Biochemist: The target is a DUF3368 domain-containing protein from Bacteroidota.

Target sequence: MPECVIADTSVLIIFDKIERFEILKEVYQKIYTTPEIVEEFNKPVPDWIIVESVKDKRYQTFIQTQVDIGEASAIALAVEKDDSLLIIDDLKARKLAKRLGIKFTGTLGVINKAKASGLINEIRPLLEKLKEINFRISDNILESLLKRNNE

Starting minibinder: NKNEPYSEPGLELMALHAYLYKNRDKIGKKEFRRIVRKGIKEAKKERKGYPHLKKAFDLLIDSFKELLQ

A model of the two together, with the target as the first chain:
């Protein structure tokens, strides 16, 4: 299990909107984020989310030429940690994380881990909620997730 | 420290890239391109000294090259 799990703005917004913010705590227990992401989220974060600033902003400022500030802060924080996992959904940001060798997952990965860990009984109700808030899931990914989880 | 997440020369070059990115319209075309090419040369040189940071230097070098497009 990684030492530092870092949540991006969209991940916080998504789990708040589907009213299952607690899944993040149940799966990871402790989540890091950045002041930039908290500002974008624009809602209080619970105390089990650790807000940590990037120590050297020059890396973040460079990454900001590629992706938005929240994503750049998350990537930069991940680089400063020896063993990290980004929870991030944006395609451009995921491609950049992959190029930099930063481990990542996304909203669907969190849900899959929650089911595999026995923290939720079924993923289908959550996938329906994701569709309701306009989170896009390709048919291939949806089918694969349901099959993997015997649903 | 054998697994430093940064190198100081790399961070200086990243700051240079960000400066050029933001200010390209304020710098003469010939001077802008000269500085970018120097940045590429320095990034390639520094990459050799920091093999654990190769992926970051590769991105930085490509990002400098993109400024020449």
């Amino acid at each position: 299990m990684p030492e530092c799990v870092i949540a991006d703005t969209s991940v916080l917004i998504i789990f708040d909107k589907i009213e299952r913010f607690e899944i993040l705590k149940e799966v990871y227990q402790k989540i890091y984020t950045t002041p930039e992401i908290v500002e974008e989220f624009n809602k209080p974060v619970p105390d089990w989310i650790i807000v940590e600033s990037v120590k050297d902003k020059r890396y973040q400022t460079f990454i900001q030429t590629q992706v938005d500030i929240g994503e750049a802060s998350a990537i930069a924080l991940a680089v400063e940690k020896d063993d990290s996992l980004l929870i991030i959904d944006d395609l451009k940001a995921r491609k950049l994380a992959k190029r930099l060798g930063i481990k990542f997952t996304g909203t669907l990965g969190v849900i899959n881990k929650a089911k595999a860990s026995g923290l939720i009984n079924e993923i289908r109700p959550l996938l329906e909620k994701l569709k309701e808030i306009n989170f896009r899931i390709s048919d291939n990914i949806l089918e694969s997730l349901l099959k993997r989880n015997n649903e | 420290n054998k697994n430093e997440p940064y190198s100081e020369p790399g961070l200086e070059l990243m700051a240079l890239h960000a400066y050029l990115y933001k200010n390209r319209d304020k710098i003469g075309k010939k001077e802008f391109r000269r500085i970018v090419r120097k940045g590429i040369k320095e990034a390639k040189k520094e990459r050799k000294g920091y093999p654990h940071l190769k992926k970051a230097f590769d991105l930085l070098i490509d990002s400098f090259k993109e400024l020449l497009q």

Structural biologist: Every structure and outcome here is a computed prediction, untested by experiment.

Biochemist: The first mutant swaps binder proline 5 to leucine and glutamate 12 to arginine. Pro5, in a loop, rests against target Val79 and Glu80; Glu12, in helix 1, grazes target Arg58. Is recognition compromised?

Structural biologist: Yes, severely, the predictions say. The binder shifts, Leu5 keeps only Val79, and Arg12 still grazes Arg58. Binder Tyr6 loses target Asp56 and Glu80, so proline's rigidity may help position that loop.

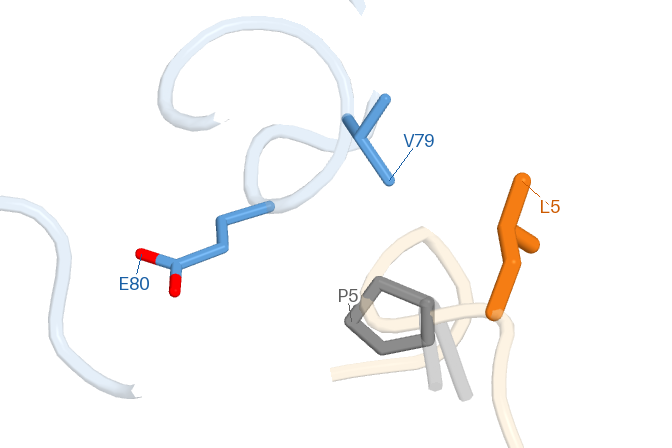
Proline 5 to leucine beside target Val79 and Glu80, with the old side chain gray, the new orange and the target's residues blue. Dashes in these pictures mark polar contacts in a single prediction; the description keeps to bonds found in a majority of the models.

Biochemist: Next, leucine 11 to methionine and lysine 55 to valine. Leu11, in helix 1, nestles against target Asp56, Arg58 and Tyr59; Lys55, in helix 3, meets target Leu100. Is binding raised, lowered or preserved?

Structural biologist: Lowered sharply, in the model, with no reliable placement. Methionine is more flexible and valine may not reach Leu100; either could matter.

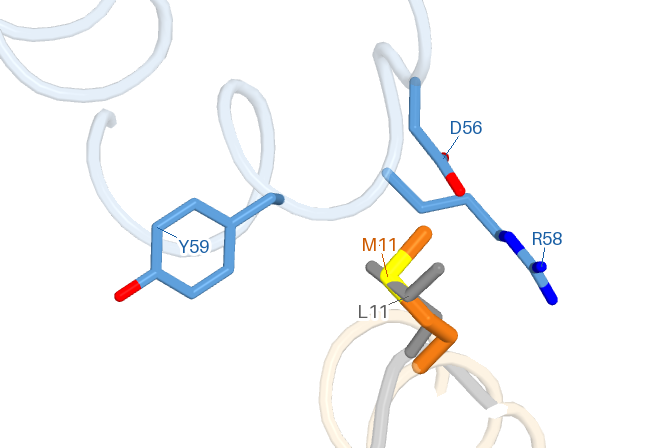
Leucine 11 to methionine, with target Asp56, Arg58 and Tyr59.

Biochemist: At the same sites, does leucine 11 to isoleucine with lysine 55 to arginine lose affinity?

Structural biologist: Yes, a large loss is predicted, again without a trustworthy arrangement. Arginine keeps the charge and isoleucine the size, so shape may be what counts.

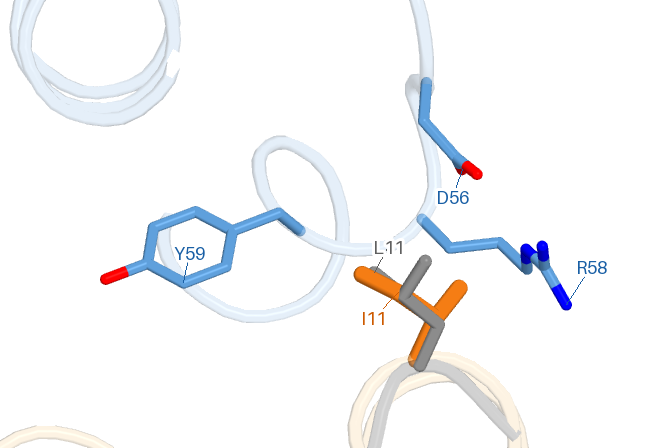
Leucine 11 to isoleucine, overlaid on the earlier pose, with target Asp56, Arg58 and Tyr59.

Biochemist: Binder Tyr6 touches target Asp56, Tyr59, Val79 and Glu80, hydrogen-bonding to the last. Binder Asp58 has a backbone hydrogen bond with target Arg99. What is expected of tyrosine 6 to histidine with aspartate 58 to asparagine?

Structural biologist: Probably much diminished binding. The model cannot settle the complex. Histidine may be too short to replace tyrosine's ring and hydroxyl.

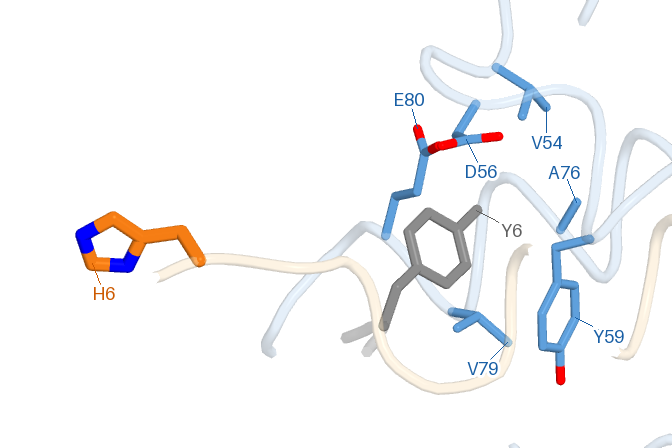
Tyrosine 6 to histidine, overlaid on the earlier pose, with target Asp56, Tyr59, Val79 and Glu80.

Biochemist: Binder Asn3 skims target Asp82, while Leu11 sits by target Arg58 and Tyr59. True or false: asparagine 3 to aspartate with leucine 11 to tyrosine weakens binding.

Structural biologist: True, it is predicted to be far weaker. The binder docks differently, with Asp3 making no lasting contact and Tyr11 against target Gln66, Leu96 and Arg99. The ring may not fit leucine's site.

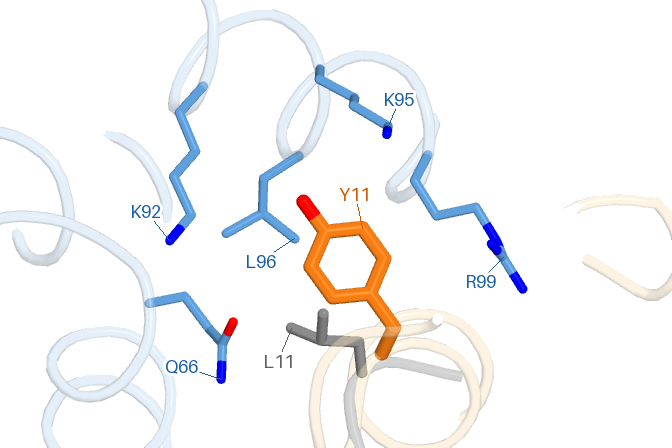
Leucine 11 to tyrosine, with the old binder overlaid on the new pose, near target Gln66, Leu96 and Arg99.

Biochemist: Binder Leu59, in helix 3, lies against target Phe62, Leu96, Arg99 and Leu100. True or false: leucine 59 to aspartate with leucine 11 to isoleucine boosts affinity.

Structural biologist: False; predicted affinity plunges. The binder reorients, putting Ile11 against target Phe62, Gln66, Leu96 and Arg99, and Asp59 against target Arg58. Burying a charge in that largely hydrophobic patch is probably costly.

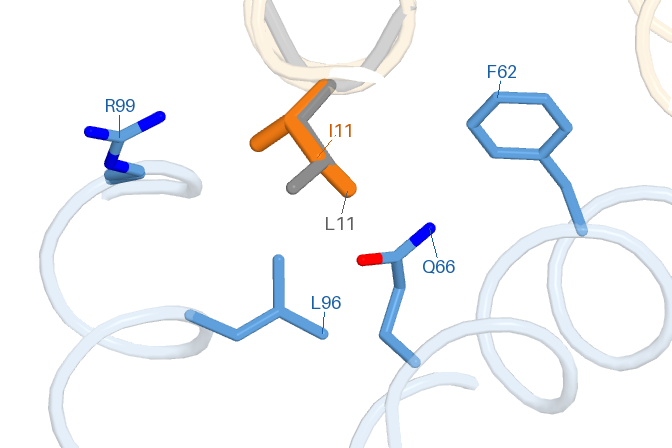
Leucine 11 to isoleucine, with the old binder overlaid on the new pose, near target Phe62, Gln66, Leu96 and Arg99.

Biochemist: Now lysine 2 to proline with aspartate 58 to asparagine. Binder Lys2 has no regular partner, and Asp58 has its backbone bond to target Arg99. Is recognition compromised?

Structural biologist: No, predicted recognition improves, making this the running best. Pro2 stays free and Asn58 keeps the bond, so the contacts don't explain the gain. Asparagine's acceptance here does point to His6 as the earlier problem.

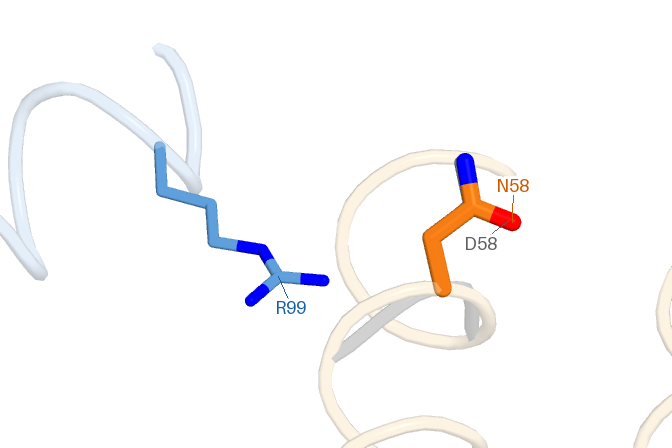
Aspartate 58 to asparagine, with target Arg99.

Biochemist: On that design, take glycine 10 to leucine and glutamate 12 to arginine. Gly10 makes no consistent contact; Glu12 grazes target Arg58. Is binding raised, lowered or preserved?

Structural biologist: Raised, the model says, and both swaps join the running best. Leu10 brushes target Tyr59, Arg12 still grazes Arg58, and binder Ala56 now meets Tyr59. Replacing glycine may steady helix 1, though neither swap is isolated. Arg12's acceptance also casts suspicion on Leu5 in the first mutant.

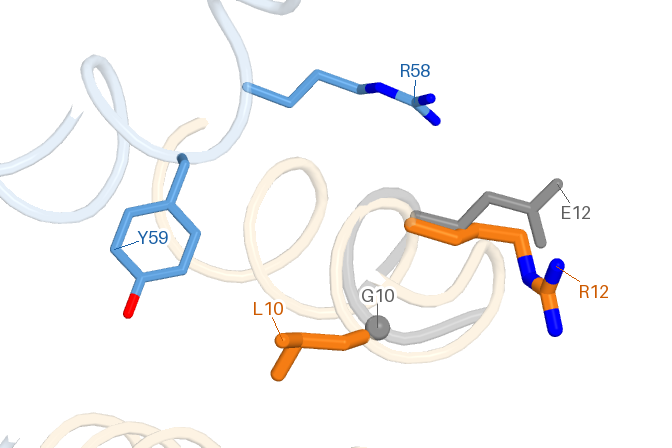
Glutamate 12 to arginine and glycine 10 to leucine, with target Arg58 and Tyr59.

Biochemist: Binder Tyr6 holds target Glu80 and nearby residues, and binder Glu8 forms a salt bridge with target Arg58. Does tyrosine 6 to serine with glutamate 8 to leucine lose affinity?

Structural biologist: Yes, predicted affinity falls. Ser6 disengages and Leu8 only skims Arg58. Binder Pro2 replaces Pro5 at target Val79, and binder Ala56 leaves target Tyr59. Losing both ring and salt bridge probably explains it.

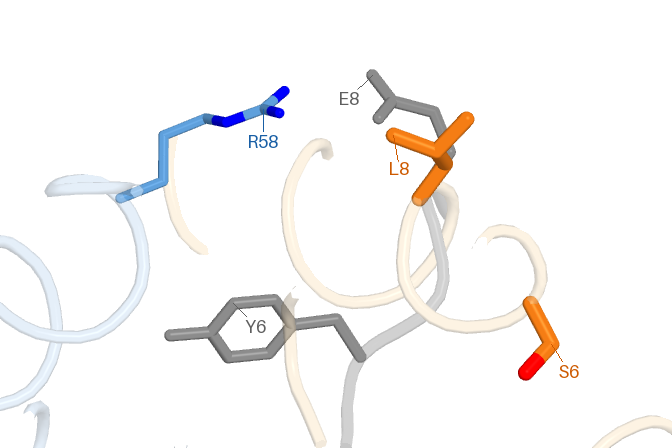
Tyrosine 6 to serine and glutamate 8 to leucine, with the old binder overlaid on the new pose, near target Arg58.

Biochemist: Binder Pro5 rests on target Val79 and Glu80, and Ala18 on target Thr61. What is expected of proline 5 to phenylalanine with alanine 18 to isoleucine?

Structural biologist: Probably much diminished binding, with no dependable docking. Both add bulk where the fit may already be close.

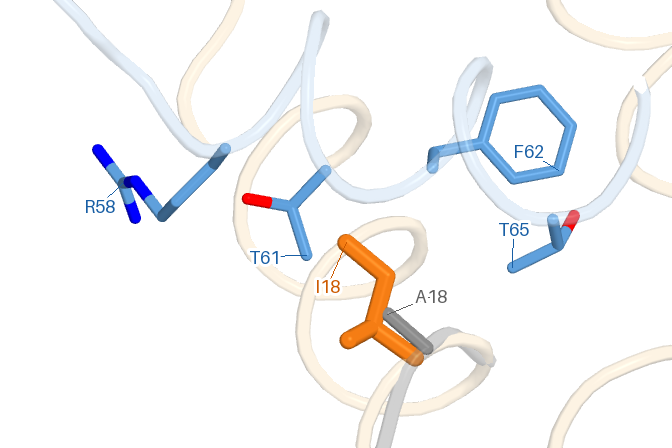
Alanine 18 to isoleucine, overlaid on the earlier pose, with target Arg58, Thr61, Phe62 and Thr65.

Biochemist: Binder Met14 touches target Tyr59 and Phe62; His17 touches target Phe62 and Thr65. True or false: methionine 14 to valine with histidine 17 to tryptophan weakens binding.

Structural biologist: True, greatly, by prediction, and the placement becomes uncertain. Valine may leave a gap between the target's rings, while tryptophan may crowd Phe62.

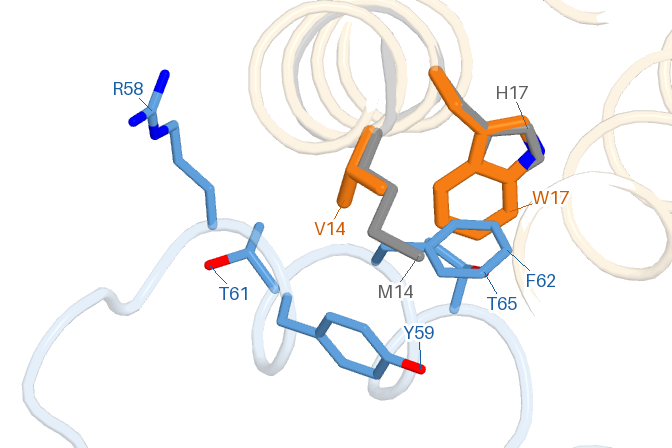
Methionine 14 to valine and histidine 17 to tryptophan, overlaid on the earlier pose, with target Tyr59, Phe62 and Thr65.

Biochemist: Binder Ala15 faces target Arg58, and Leu60 meets target Phe62. True or false: alanine 15 to valine with leucine 60 to tyrosine boosts affinity.

Structural biologist: False; computed affinity drops steeply, and no convincing complex emerges. Either larger side chain might hold the helices off the target.

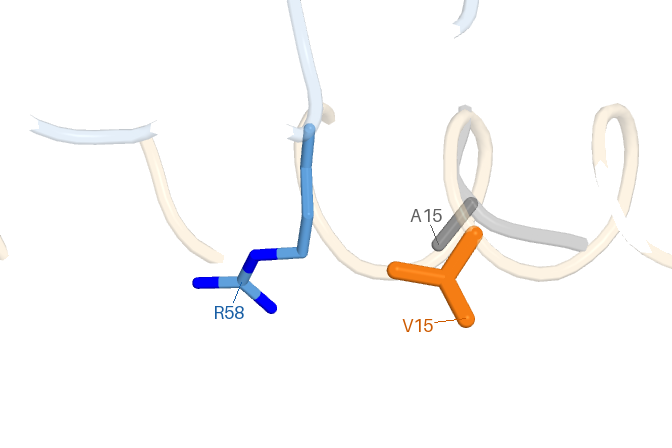
Alanine 15 to valine, overlaid on the earlier pose, with target Arg58.

Biochemist: Does leucine 11 to tyrosine with histidine 17 to serine compromise recognition? The originals cover target Asp56, Arg58 and Tyr59, and Phe62 and Thr65, respectively.

Structural biologist: Yes, badly, in the prediction, which finds no secure position. Tyrosine may again be too bulky, and serine too short to reach.

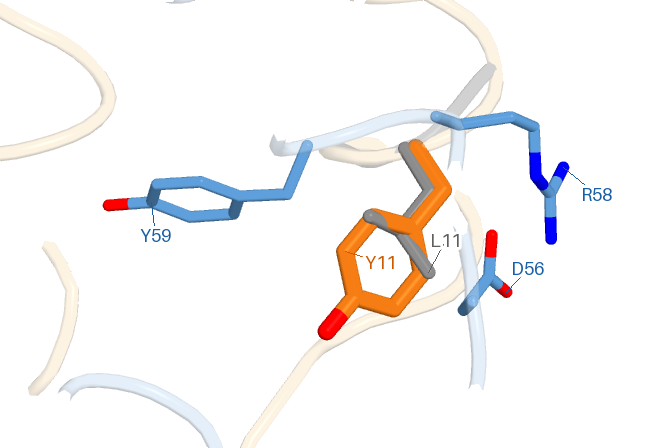
Leucine 11 to tyrosine, overlaid on the earlier pose, with target Asp56, Arg58 and Tyr59.

Biochemist: Binder Glu8 and Leu11 both engage target Arg58. Does glutamate 8 to glutamine with leucine 11 to isoleucine raise, lower or preserve binding?

Structural biologist: It lowers predicted binding greatly. Neutral Gln8 loses the salt bridge, and Ile11 keeps target Arg58 and Tyr59 but not Asp56. Binder Tyr6 leaves target Val79, and binder Ala56 leaves Tyr59. Lost charge and altered branching may both contribute.

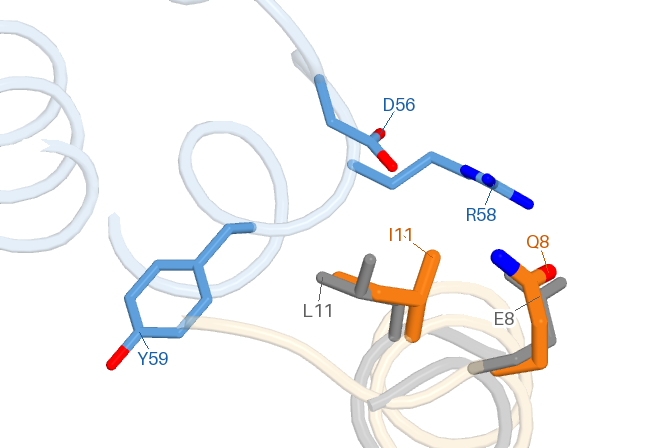
Leucine 11 to isoleucine and glutamate 8 to glutamine, with target Asp56, Arg58 and Tyr59.

Biochemist: Binder Leu11 adjoins target Asp56, and binder Asp62 lies along target Arg99, forming a salt bridge. Does leucine 11 to aspartate with aspartate 62 to tyrosine lose affinity?

Structural biologist: Yes, heavily, says the model, which offers no reliable arrangement. Asp11 could repel Asp56, and tyrosine cannot make the salt bridge.

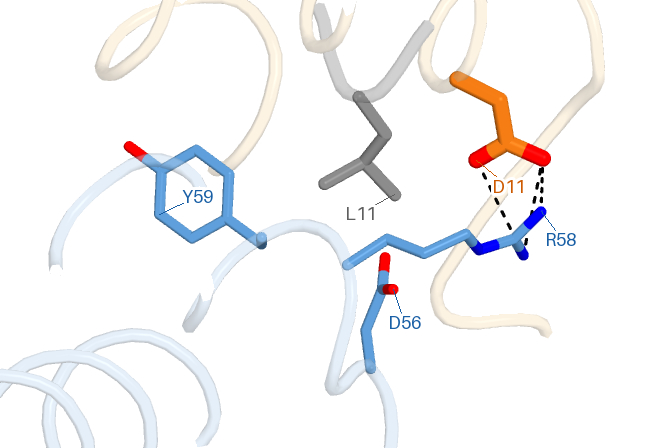
Leucine 11 to aspartate, with target Asp56, Arg58 and Tyr59.

Biochemist: What is expected of methionine 14 to leucine with aspartate 62 to glutamate? The originals meet target Tyr59 and Phe62, and Arg99, respectively.

Structural biologist: Probably much diminished binding. Leu14 keeps both rings, and Glu62 keeps the salt bridge but not the close packing. Binder Leu11 loses target Tyr59, while binder Asn58 and Leu59 lose Arg99. Small shape changes seem to unsettle the neighbours.

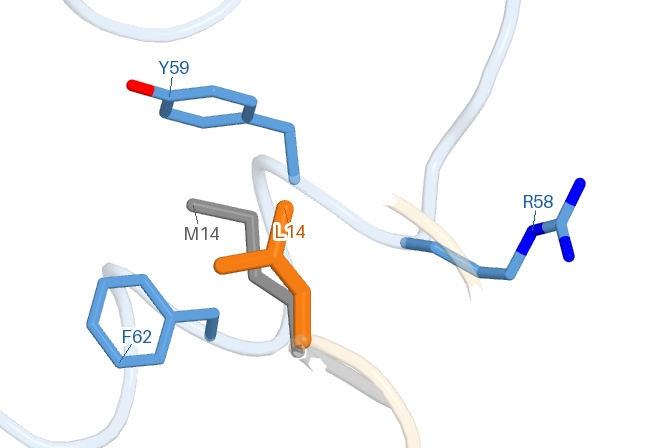
Methionine 14 to leucine, with target Arg58, Tyr59 and Phe62.

Biochemist: Binder Leu11 sits by target Tyr59, and binder Leu59 by target Phe62, Leu96, Arg99 and Leu100. True or false: leucine 11 to phenylalanine with leucine 59 to phenylalanine weakens binding.

Structural biologist: True, it is modelled as far weaker, with no credible docking. Hydrophobicity alone seems insufficient; the rings may be too large.

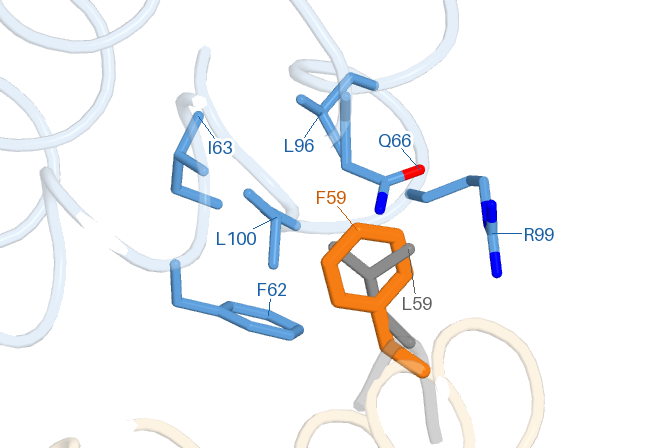
Leucine 59 to phenylalanine, with target Phe62, Leu96, Arg99 and Leu100.

Biochemist: Which design is best overall?

Structural biologist: The one carrying lysine 2 to proline, glycine 10 to leucine, glutamate 12 to arginine and aspartate 58 to asparagine. It is predicted to bind far better than the start, with a confidently modelled interface in which binder Ser63 also hydrogen-bonds to target Gln66.

Final sequence: NPNEPYSEPLLRLMALHAYLYKNRDKIGKKEFRRIVRKGIKEAKKERKGYPHLKKAFNLLIDSFKELLQ

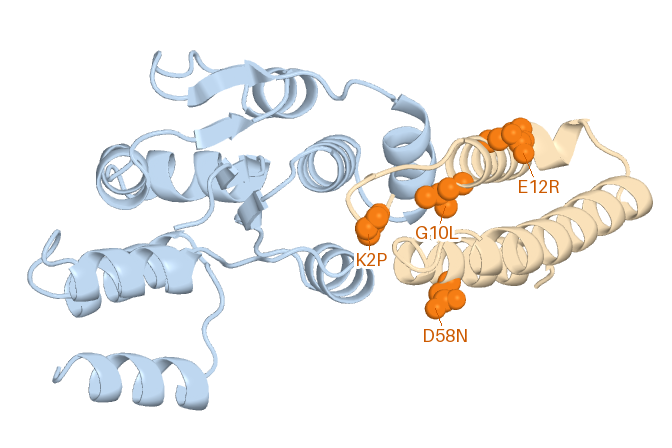
The final complex, with the target pale blue, the binder pale orange and the changed side chains as orange spheres.

Biochemist: So what does this target want from a binder?

Structural biologist: The predictions favor a close hydrophobic fit around target Tyr59 and Phe62, supplied by binder Leu11, Met14, Leu59 and Leu60, with His17 alongside and small alanines at 15 and 18. They favor binder Pro5 and Tyr6 against target Val79 and Glu80, and acidic binder Glu8 and Asp62 paired with target Arg58 and Arg99.

They disfavor added bulk, buried charge, lost salt bridges and even conservative swaps in the core; every mutant replacing Leu11 fares far worse. The predicted gains come from peripheral positions that leave those side chains intact. Since all swaps come in pairs, each residue's share remains an inference.